The target is the DUF2750 domain-containing protein of Alteromonas aestuariivivens.

Target sequence: MNVFPNTVTESLSENLIRQACQLSPEERAELFIQYVQKAQQVWLLQGDAGFVMVEHGDSVCLPVWPHQDLAKAWSLSSQQPARQISVELSTFVQTWLPGLMANQTELLIFPAGPATDALALDGDEVTKALSGEGED

Starting minibinder: SEEEIAELIRKITQELMQISKDNAGGSKIFEFDYPPIVETLEDMKEMIDRQKAYWDKEYPEMSEENRKKYKERMKRIKELFEELKEAYENQ

Co-folded model of the target and the binder:
């Protein structure tokens, strides 16, 4: 079953959004890694006071999405008014990930629905996944 | 030292982030004007200035408890920033 398009698209159908959001946290993280390598950008949310952040356990996390429409869907379902902002993948890896690690801030990978069931990865783990994918 | 500078940057960032958390009404979702890199003293000053400008506008809408916390945190941020300036001068 192909849950996500093979090519980069500007929009996702409502059915595709629903199917992607119903994936397990591990499946959503894998989809994030695979798709951002094709799209060459990562999506964040930005509100009036800055970027949307999530407390997850004892950690602060920056939520990230592989596609604008997935970030928008989460923003709407969470009643968190924010605009979608993209970061080029190279800037994300070279600038954002080191900065987040320096401040002990993790990434929350593709949260869907209520914000509580996504994988939290540190910047080193995300860097390795993006550079070392396919070793298995 | 580079370690002292990095630690002071982290401390200031955490104090600024806590202002956002204090004003999130108990929510686990909050907003923070997080720059991707803070490498220089000027980067930190810009971050502090942007955050202060935003929260000063929000100050009248804060509870009395959160106004008190805000003033205490901004005082501590000012003290940490002076330490950061000294750490840069001693490199």
């Amino acid at each position: 079953m192909n849950v996500f398009p093979n090519t980069v698209t500007e929009s996702l159908s409502e059915n595709l959004i629903r199917q992607a959001c119903q994936l397990s946290p591990e499946e959503r993280a894998e989809l994030f890694i695979q798709y951002v390598q094709k799209a060459q950008q990562v999506w964040l949310l930005q509100g009036d006071a800055g970027f949307v952040m999530v407390e997850h356990g004892d950690s602060v996390c920056l939520p990230v999405w592989p596609h604008q429409d997935l970030a928008k869907a989460w923003s709407l379902s969470s009643q968190q008014p924010a605009r979608q902002i993209s970061v080029e993948l190279s800037t994300f890896v070279q600038t954002w990930l080191p900065g987040l690690m320096a401040n002990q801030t993790e990434l929350l990978i593709f949260p869907a629905g209520p914000a509580t069931d996504a994988l939290a990865l540190d910047g080193d783990e995300v860097t390795k996944a993006l550079s070392g994918e396919g070793e298995d | 030292s580079e370690e002292e500078i990095a630690e002071l940057i982290r401390k200031i960032t955490q104090e600024l982030m806590q202002i956002s958390k204090d004003n999130a009404g108990g929510s686990k979702i909050f907003e923070f004007d997080y720059p991707p890199i803070v490498e220089t003293l000027e980067d930190m000053k810009e971050m502090i200035d942007r955050q202060k400008a935003y929260w000063d506008k929000e100050y009248p809408e804060m509870s009395e408890e959160n106004r008190k916390k805000y003033k205490e945190r901004m005082k501590r941020i000012k003290e940490l920033f002076e330490e950061l300036k000294e750490a840069y001068e001693n490199q």

Every structure and every effect on binding here is predicted by computer, not measured.

Trial 1 makes two swaps in the binder, p.Met17Tyr and p.Phe30Met. Met17, in the first helix, rests on target Val60. Phe30, in the strand, pairs its backbone with target Met53 and lies against Met53, Glu55 and Val60. This variant is predicted to be a far weaker binder than the start, which remains the current lead. Tyr17 still reaches Val60, but Met30 keeps only the backbone pairing and Glu55, and the first helix loses several contacts. A flexible chain may cover this patch less well than a ring.

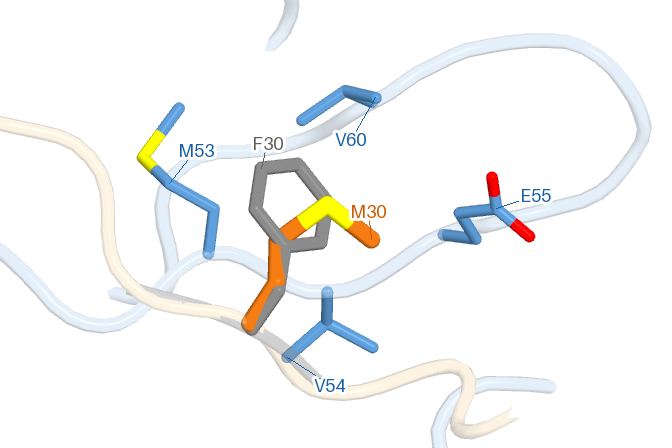
The p.Phe30Met swap beside target Met53, Glu55 and Val60, with the old side chain gray, the new one orange and target residues blue. Only one of the repeated predictions is pictured each time, with dashes for its possible hydrogen bonds; the discussion ignores those that don't recur across predictions.

Trial 2 brings p.Ile37Arg and p.Met47Gln. Ile37, in a loop, touches target Thr95, while Met47, in the second helix, has no lasting target contact. The pair is expected to improve binding, and we carry both forward. Arg37 stretches along target Pro98 and Gly99 and hydrogen-bonds to the backbone of Gln94. Gln47 stays off the interface, so arginine's reach is the likelier explanation.

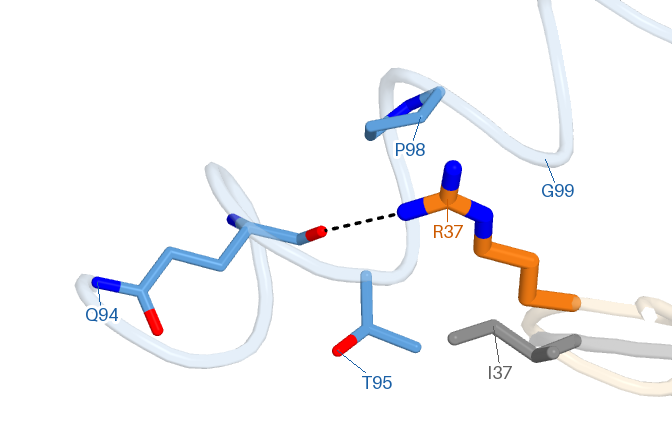
The p.Ile37Arg swap with target Gln94, Thr95, Pro98 and Gly99.

Trial 3 is p.Ile29Val with p.Pro36Glu. The strand's Ile29 sits against target Trp74 and Gln80, and the loop's Pro36 against Trp96. Given these swaps, the binder is predicted to bind worse than the current lead. Val29 keeps both partners and Glu36 even adds target Thr95, so the contacts don't explain it. Valine's smaller surface or the loss of proline's rigidity could be responsible.

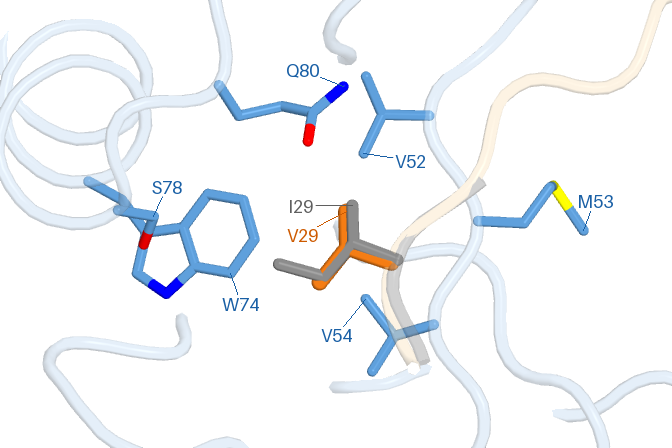
The p.Ile29Val swap near target Val52, Trp74 and Gln80.

Trial 4 combines p.Glu31Leu, p.Tyr34Trp and p.Arg37His, the last at the residue lying along target Pro98 and Gly99. Glu31, in the strand, nestles against the target's Gly47 to Gly50 turn, hydrogen-bonding to the backbone of Asp48 and Ala49 and to Gln80. Tyr34, in the loop, touches target Met53, Leu100 and Thr105 and hydrogen-bonds to Gly99 and Asn103. Think of this set as a predicted downgrade from the current lead. Leu31 fits against the turn but cannot make those bonds, Trp34 moves toward target Trp96 without tyrosine's bonds, and His37 only grazes Thr95. Any of these losses could matter.

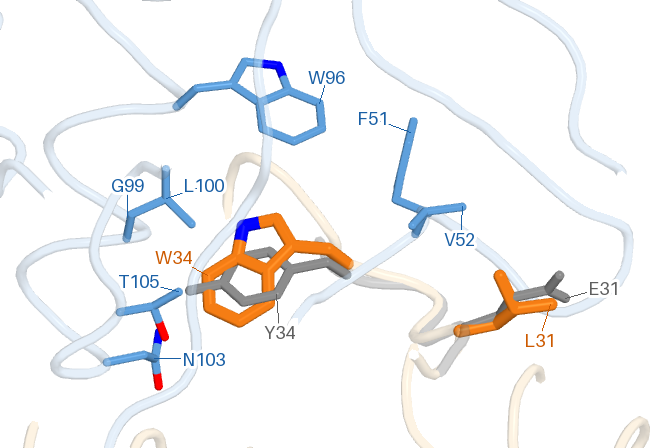
The p.Glu31Leu and p.Tyr34Trp swaps among target Val52, Trp96, Leu100 and Asn103.

Trial 5 pairs p.Met17Ile, over target Val60, with p.Tyr54Leu, where the second helix meets target Ala49. The variant is modelled as roughly equivalent in binding to the current lead, which stays. Ile17 still covers Val60, while Leu54 hardly reaches Ala49. Position 17 seems to accept another aliphatic chain, and the ring at 54 may contribute little.

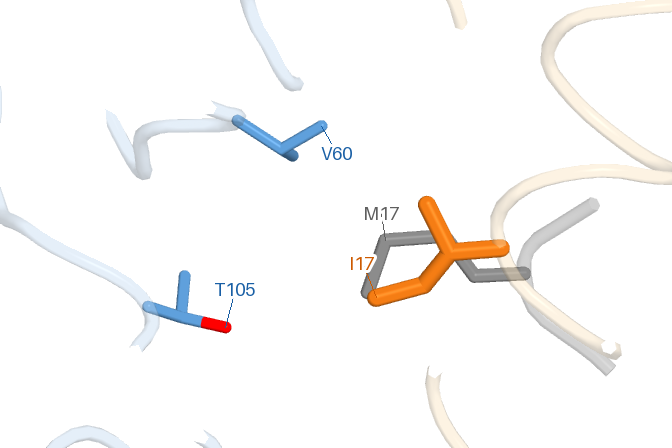
The p.Met17Ile swap with target Val60 and Thr105.

Trial 6 takes p.Glu31Arg, p.Tyr34Val and p.Pro36Glu, replacing the residues that meet the target's turn, its Leu100 region and its Trp96. These are expected to weaken binding greatly against the current lead. Arg31 bonds to target Gln80 and Pro81 but abandons the turn's backbone, and binder Asp33 loses its backbone bond to Ala49. Val34 reaches only target Phe51 and Met53. Glu36 gains a bond to Trp96, apparently too little compensation. The turn probably offers backbone NH groups, which need an acceptor that arginine cannot supply.

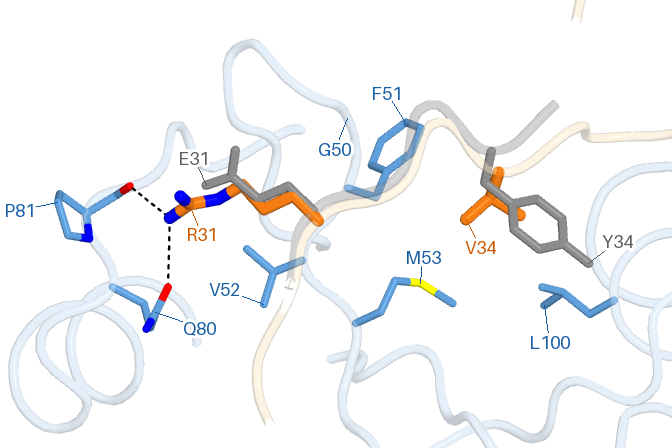
The p.Glu31Arg and p.Tyr34Val swaps with target Phe51, Met53, Gln80 and Pro81.

Trial 7 makes p.Tyr34Met, at the residue bonded to target Gly99 and Asn103, and p.Tyr88Phe, in the third helix with no steady target contact. With these, the binder is predicted to bind better, and this becomes the current lead. Met34 keeps target Met53 and Leu100 but makes no hydrogen bonds, so tyrosine's seem dispensable. Perhaps a pliable nonpolar chain suits this greasy spot, or Phe88 helps the fold; we can't separate the two.

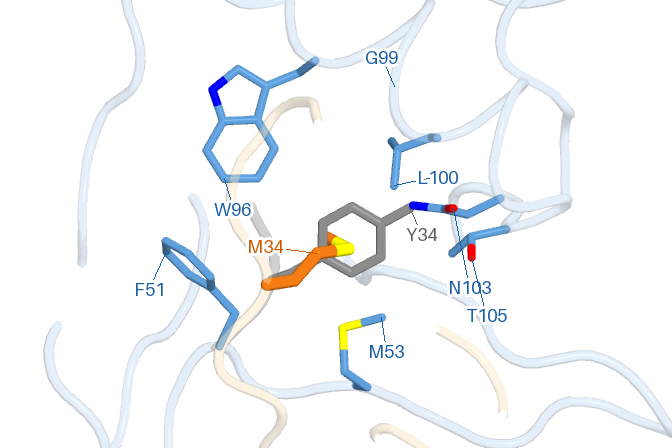
The p.Tyr34Met swap among target Met53, Gly99, Leu100 and Asn103.

Trial 8 is p.Glu31Gln, at the target's turn, with p.Arg37Lys. In the current lead, Arg37 lies along target Thr95, Pro98 and Gly99, without the Gln94 bond. Count the pair as neutral for predicted binding; neither is kept. Gln31 loses Gln80 but preserves both bonds to the turn's backbone, suggesting that accepting hydrogen bonds matters more than charge. Lys37 touches only Thr95, so arginine's wider contact may not be essential.

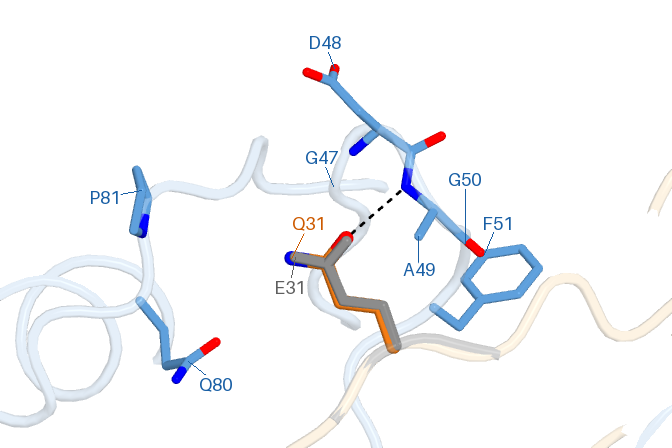
The p.Glu31Gln swap with target Asp48, Ala49 and Gln80.

Trial 9 joins p.Lys28Pro to p.Glu31Lys. Lys28, just before the strand, meets target Glu55 through both backbone and side chain, and Glu31 holds the turn. Set against the current lead, this variant is a weaker binder in the prediction. Pro28 retains only the backbone bond. Lys31 bonds to target Gln80 but not to the turn, which again points to a need for an acceptor, though proline may share the blame.

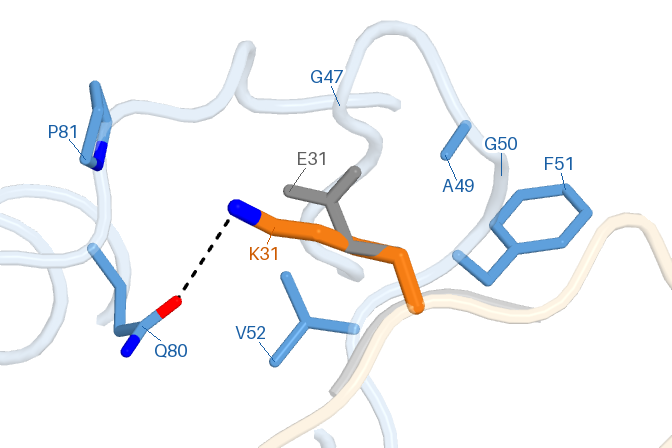
The p.Glu31Lys swap with target Ala49, Val52 and Gln80.

Trial 10 has p.Lys28Glu, p.Ile29Ser and p.Met34Ser. The old residues lean on target Glu55, on Trp74 and Gln80, and on Met53 and Leu100, respectively. The trio is expected to bind less well than the current lead. Glu28 keeps only its backbone bond and puts like charges close together. Ser29 bonds to Gln80 but leaves Trp74, and Ser34 just brushes target Phe51. Small polar residues probably leave these nonpolar surfaces uncovered.

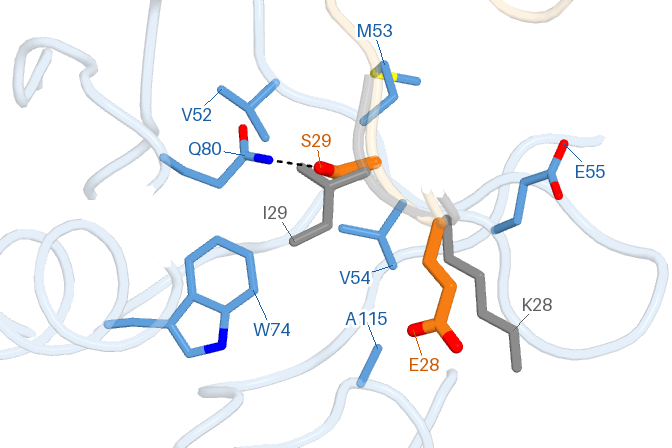
The p.Ile29Ser and p.Lys28Glu swaps with target Glu55, Trp74 and Gln80.

Trial 11 changes the strand with p.Phe30Trp and p.Phe32Val. Phe30 covers target Met53, Glu55 and Val60, while Phe32 pairs its backbone with target Phe51. So altered, the binder is computed to bind worse than the current lead. Both backbone pairings survive and Val32 adds Met53, but Trp30 loses Glu55. Binder Lys21 also slips from its packing on Glu55, and Met34 from Leu100. Resizing these side chains may unsettle their neighbours.

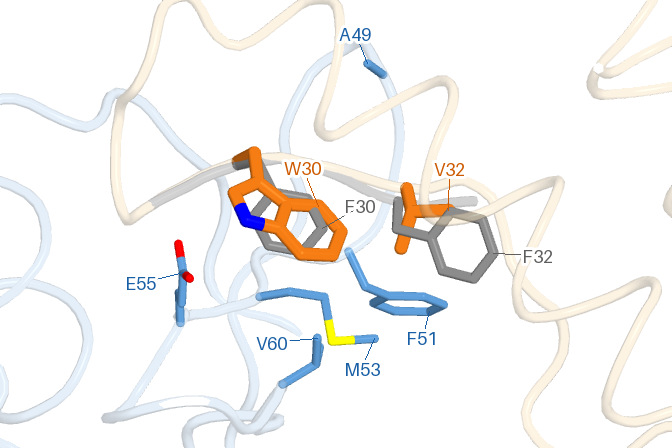
The p.Phe30Trp and p.Phe32Val swaps with target Phe51, Met53, Glu55 and Val60.

Trial 12 uses p.Phe30Val and p.Met34Trp, replacing two residues that both touch target Met53. Think of this as a large predicted downgrade from the current lead. Val30 keeps just the backbone pairing. Trp34 reaches target Trp96, Leu100, Asn103 and Thr105 but leaves Met53. Uncovering Met53 from both sides plausibly outweighs the new contacts.

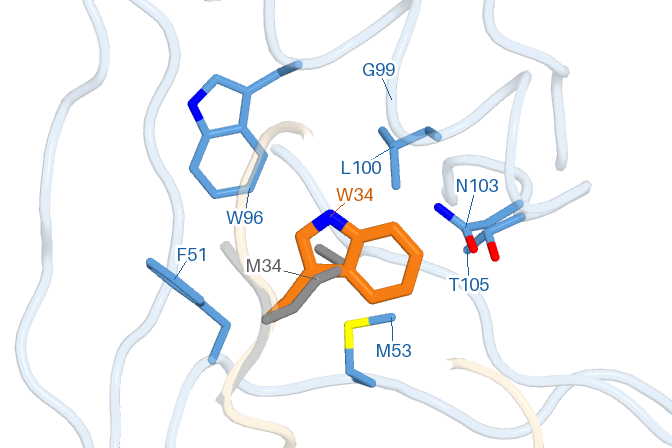
The p.Met34Trp swap among target Met53, Trp96, Leu100 and Asn103.

Trial 13 makes p.Lys11Gln, p.Glu15Gln and p.Gln18Glu, at first-helix positions with no steady target contact. The variant is computed to bind about as well as the current lead, which we keep. The new residues don't engage the target either, so these look like tolerant positions for polar exchanges.

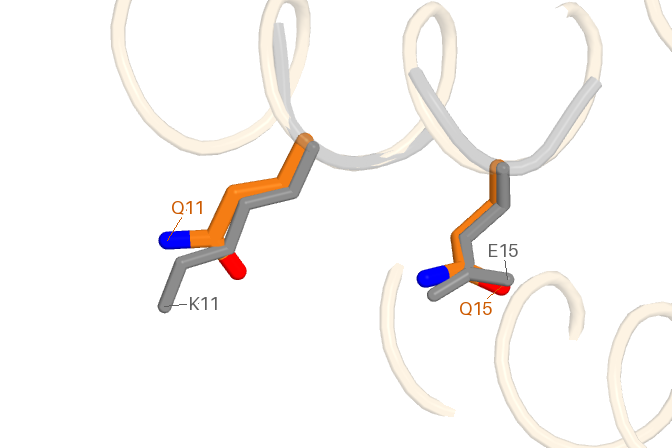
The p.Lys11Gln and p.Glu15Gln swaps, with no target residue near enough to draw.

Trial 14 pairs p.Ile29Asn, against target Trp74 and Gln80, with p.Glu31Asp, at the turn. These are expected to weaken binding relative to the current lead. Asp31 keeps the turn's backbone bonds but loses Gln80, much as glutamine did. Asn29 bonds to Gln80 and, like serine, gives up Trp74. That makes position 29 the likelier culprit, though binder Met34 also loses target Met53.

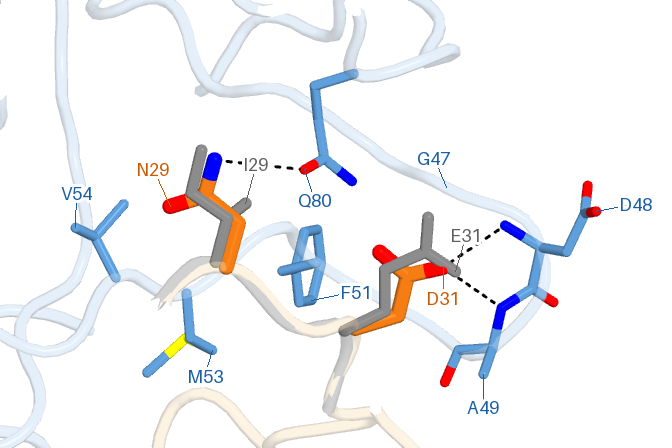
The p.Glu31Asp and p.Ile29Asn swaps with target Asp48, Ala49 and Gln80.

Trial 15 brings p.Ile9Met and p.Glu15Gln in the first helix and p.Gln51Asn in the second. None of the old residues steadily touches the target. Given all three, the binder is predicted to bind better, and they enter the current lead. Only Met9 even skims the target, at Asn103, and some contacts vanish, including binder Met34 with target Leu100. The contacts don't explain the gain; a subtle shift in the helices is possible.

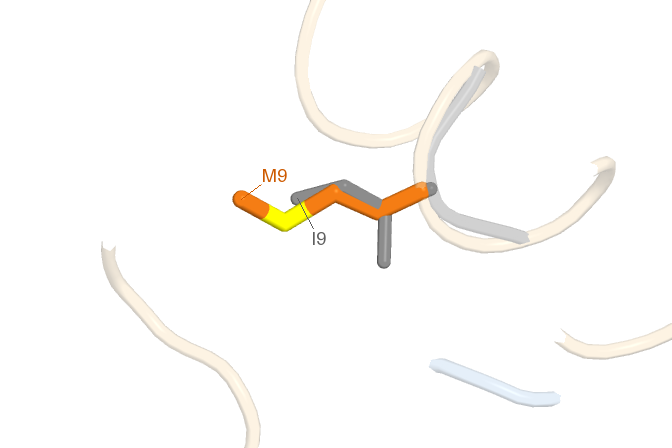
The p.Ile9Met swap, with no target residue close enough to show.

Trial 16 is p.Glu31Thr, at the turn, with p.Arg37Asn, along target Thr95, Pro98 and Gly99. Call this a predicted downgrade from the current lead. Thr31 adds contact with target Phe51 and Val52 but keeps only the Ala49 hydrogen bond. Asn37 touches just Thr95, as lysine did, so the thinner bonding at 31 may be the greater cost.

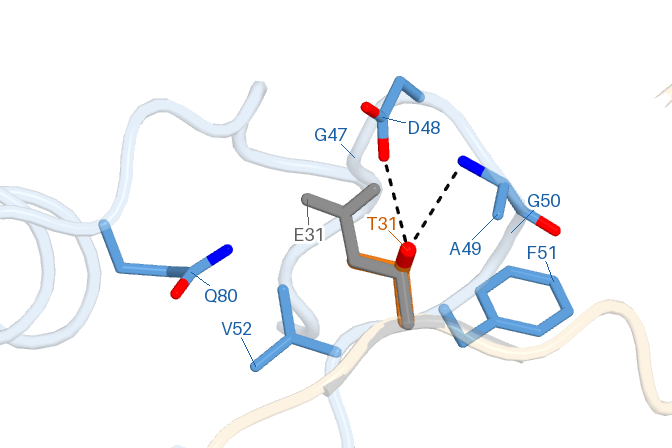
The p.Glu31Thr swap with target Asp48, Ala49, Val52 and Gln80.

The best design overall comes from trial 15 and carries p.Ile9Met, p.Glu15Gln, p.Tyr34Met, p.Ile37Arg, p.Met47Gln, p.Gln51Asn and p.Tyr88Phe. It is predicted to bind far better than the start, with a confidently modelled interface.

Its sequence: SEEEIAELMRKITQQLMQISKDNAGGSKIFEFDMPPRVETLEDMKEQIDRNKAYWDKEYPEMSEENRKKYKERMKRIKELFEELKEAFENQ

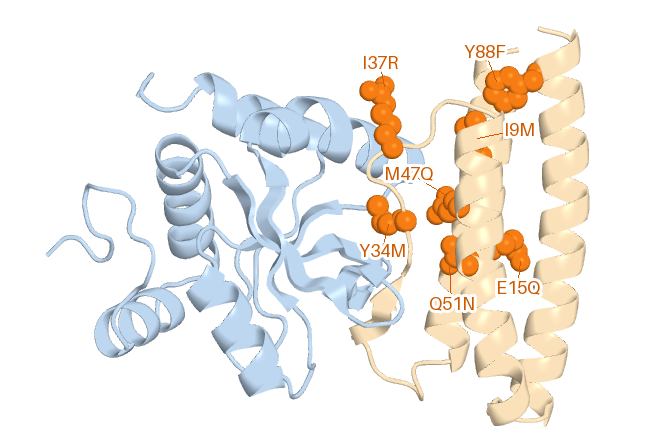
The whole final complex, target pale blue and binder pale orange, with side chains that differ from the start as orange spheres.

So what does this target want? Remembering that swaps always came in groups, the predictions favor a binder whose residues 28 to 33 pair their backbone along the target's Ala49 to Glu55. On that stretch they favor isoleucine at 29 against Trp74, phenylalanine at 30 over Met53 and Val60, phenylalanine kept at 32, and glutamate or glutamine at 31 to bond with the turn. In the binder's loop, they favor methionine at 34 on target Met53, proline at 36 on Trp96, and a long basic chain at 37 near Thr95. Methionine or isoleucine at 17 serves for target Val60, and the lead keeps Lys21 and Lys28 beside target Glu55, the former in a salt bridge.

The predictions argue against small polar residues at 29, basic or purely nonpolar ones at 31, resizing the aromatics at 30 and 32, and tryptophan or very short chains at 34. Extra contacts alone are no guide to better predicted binding.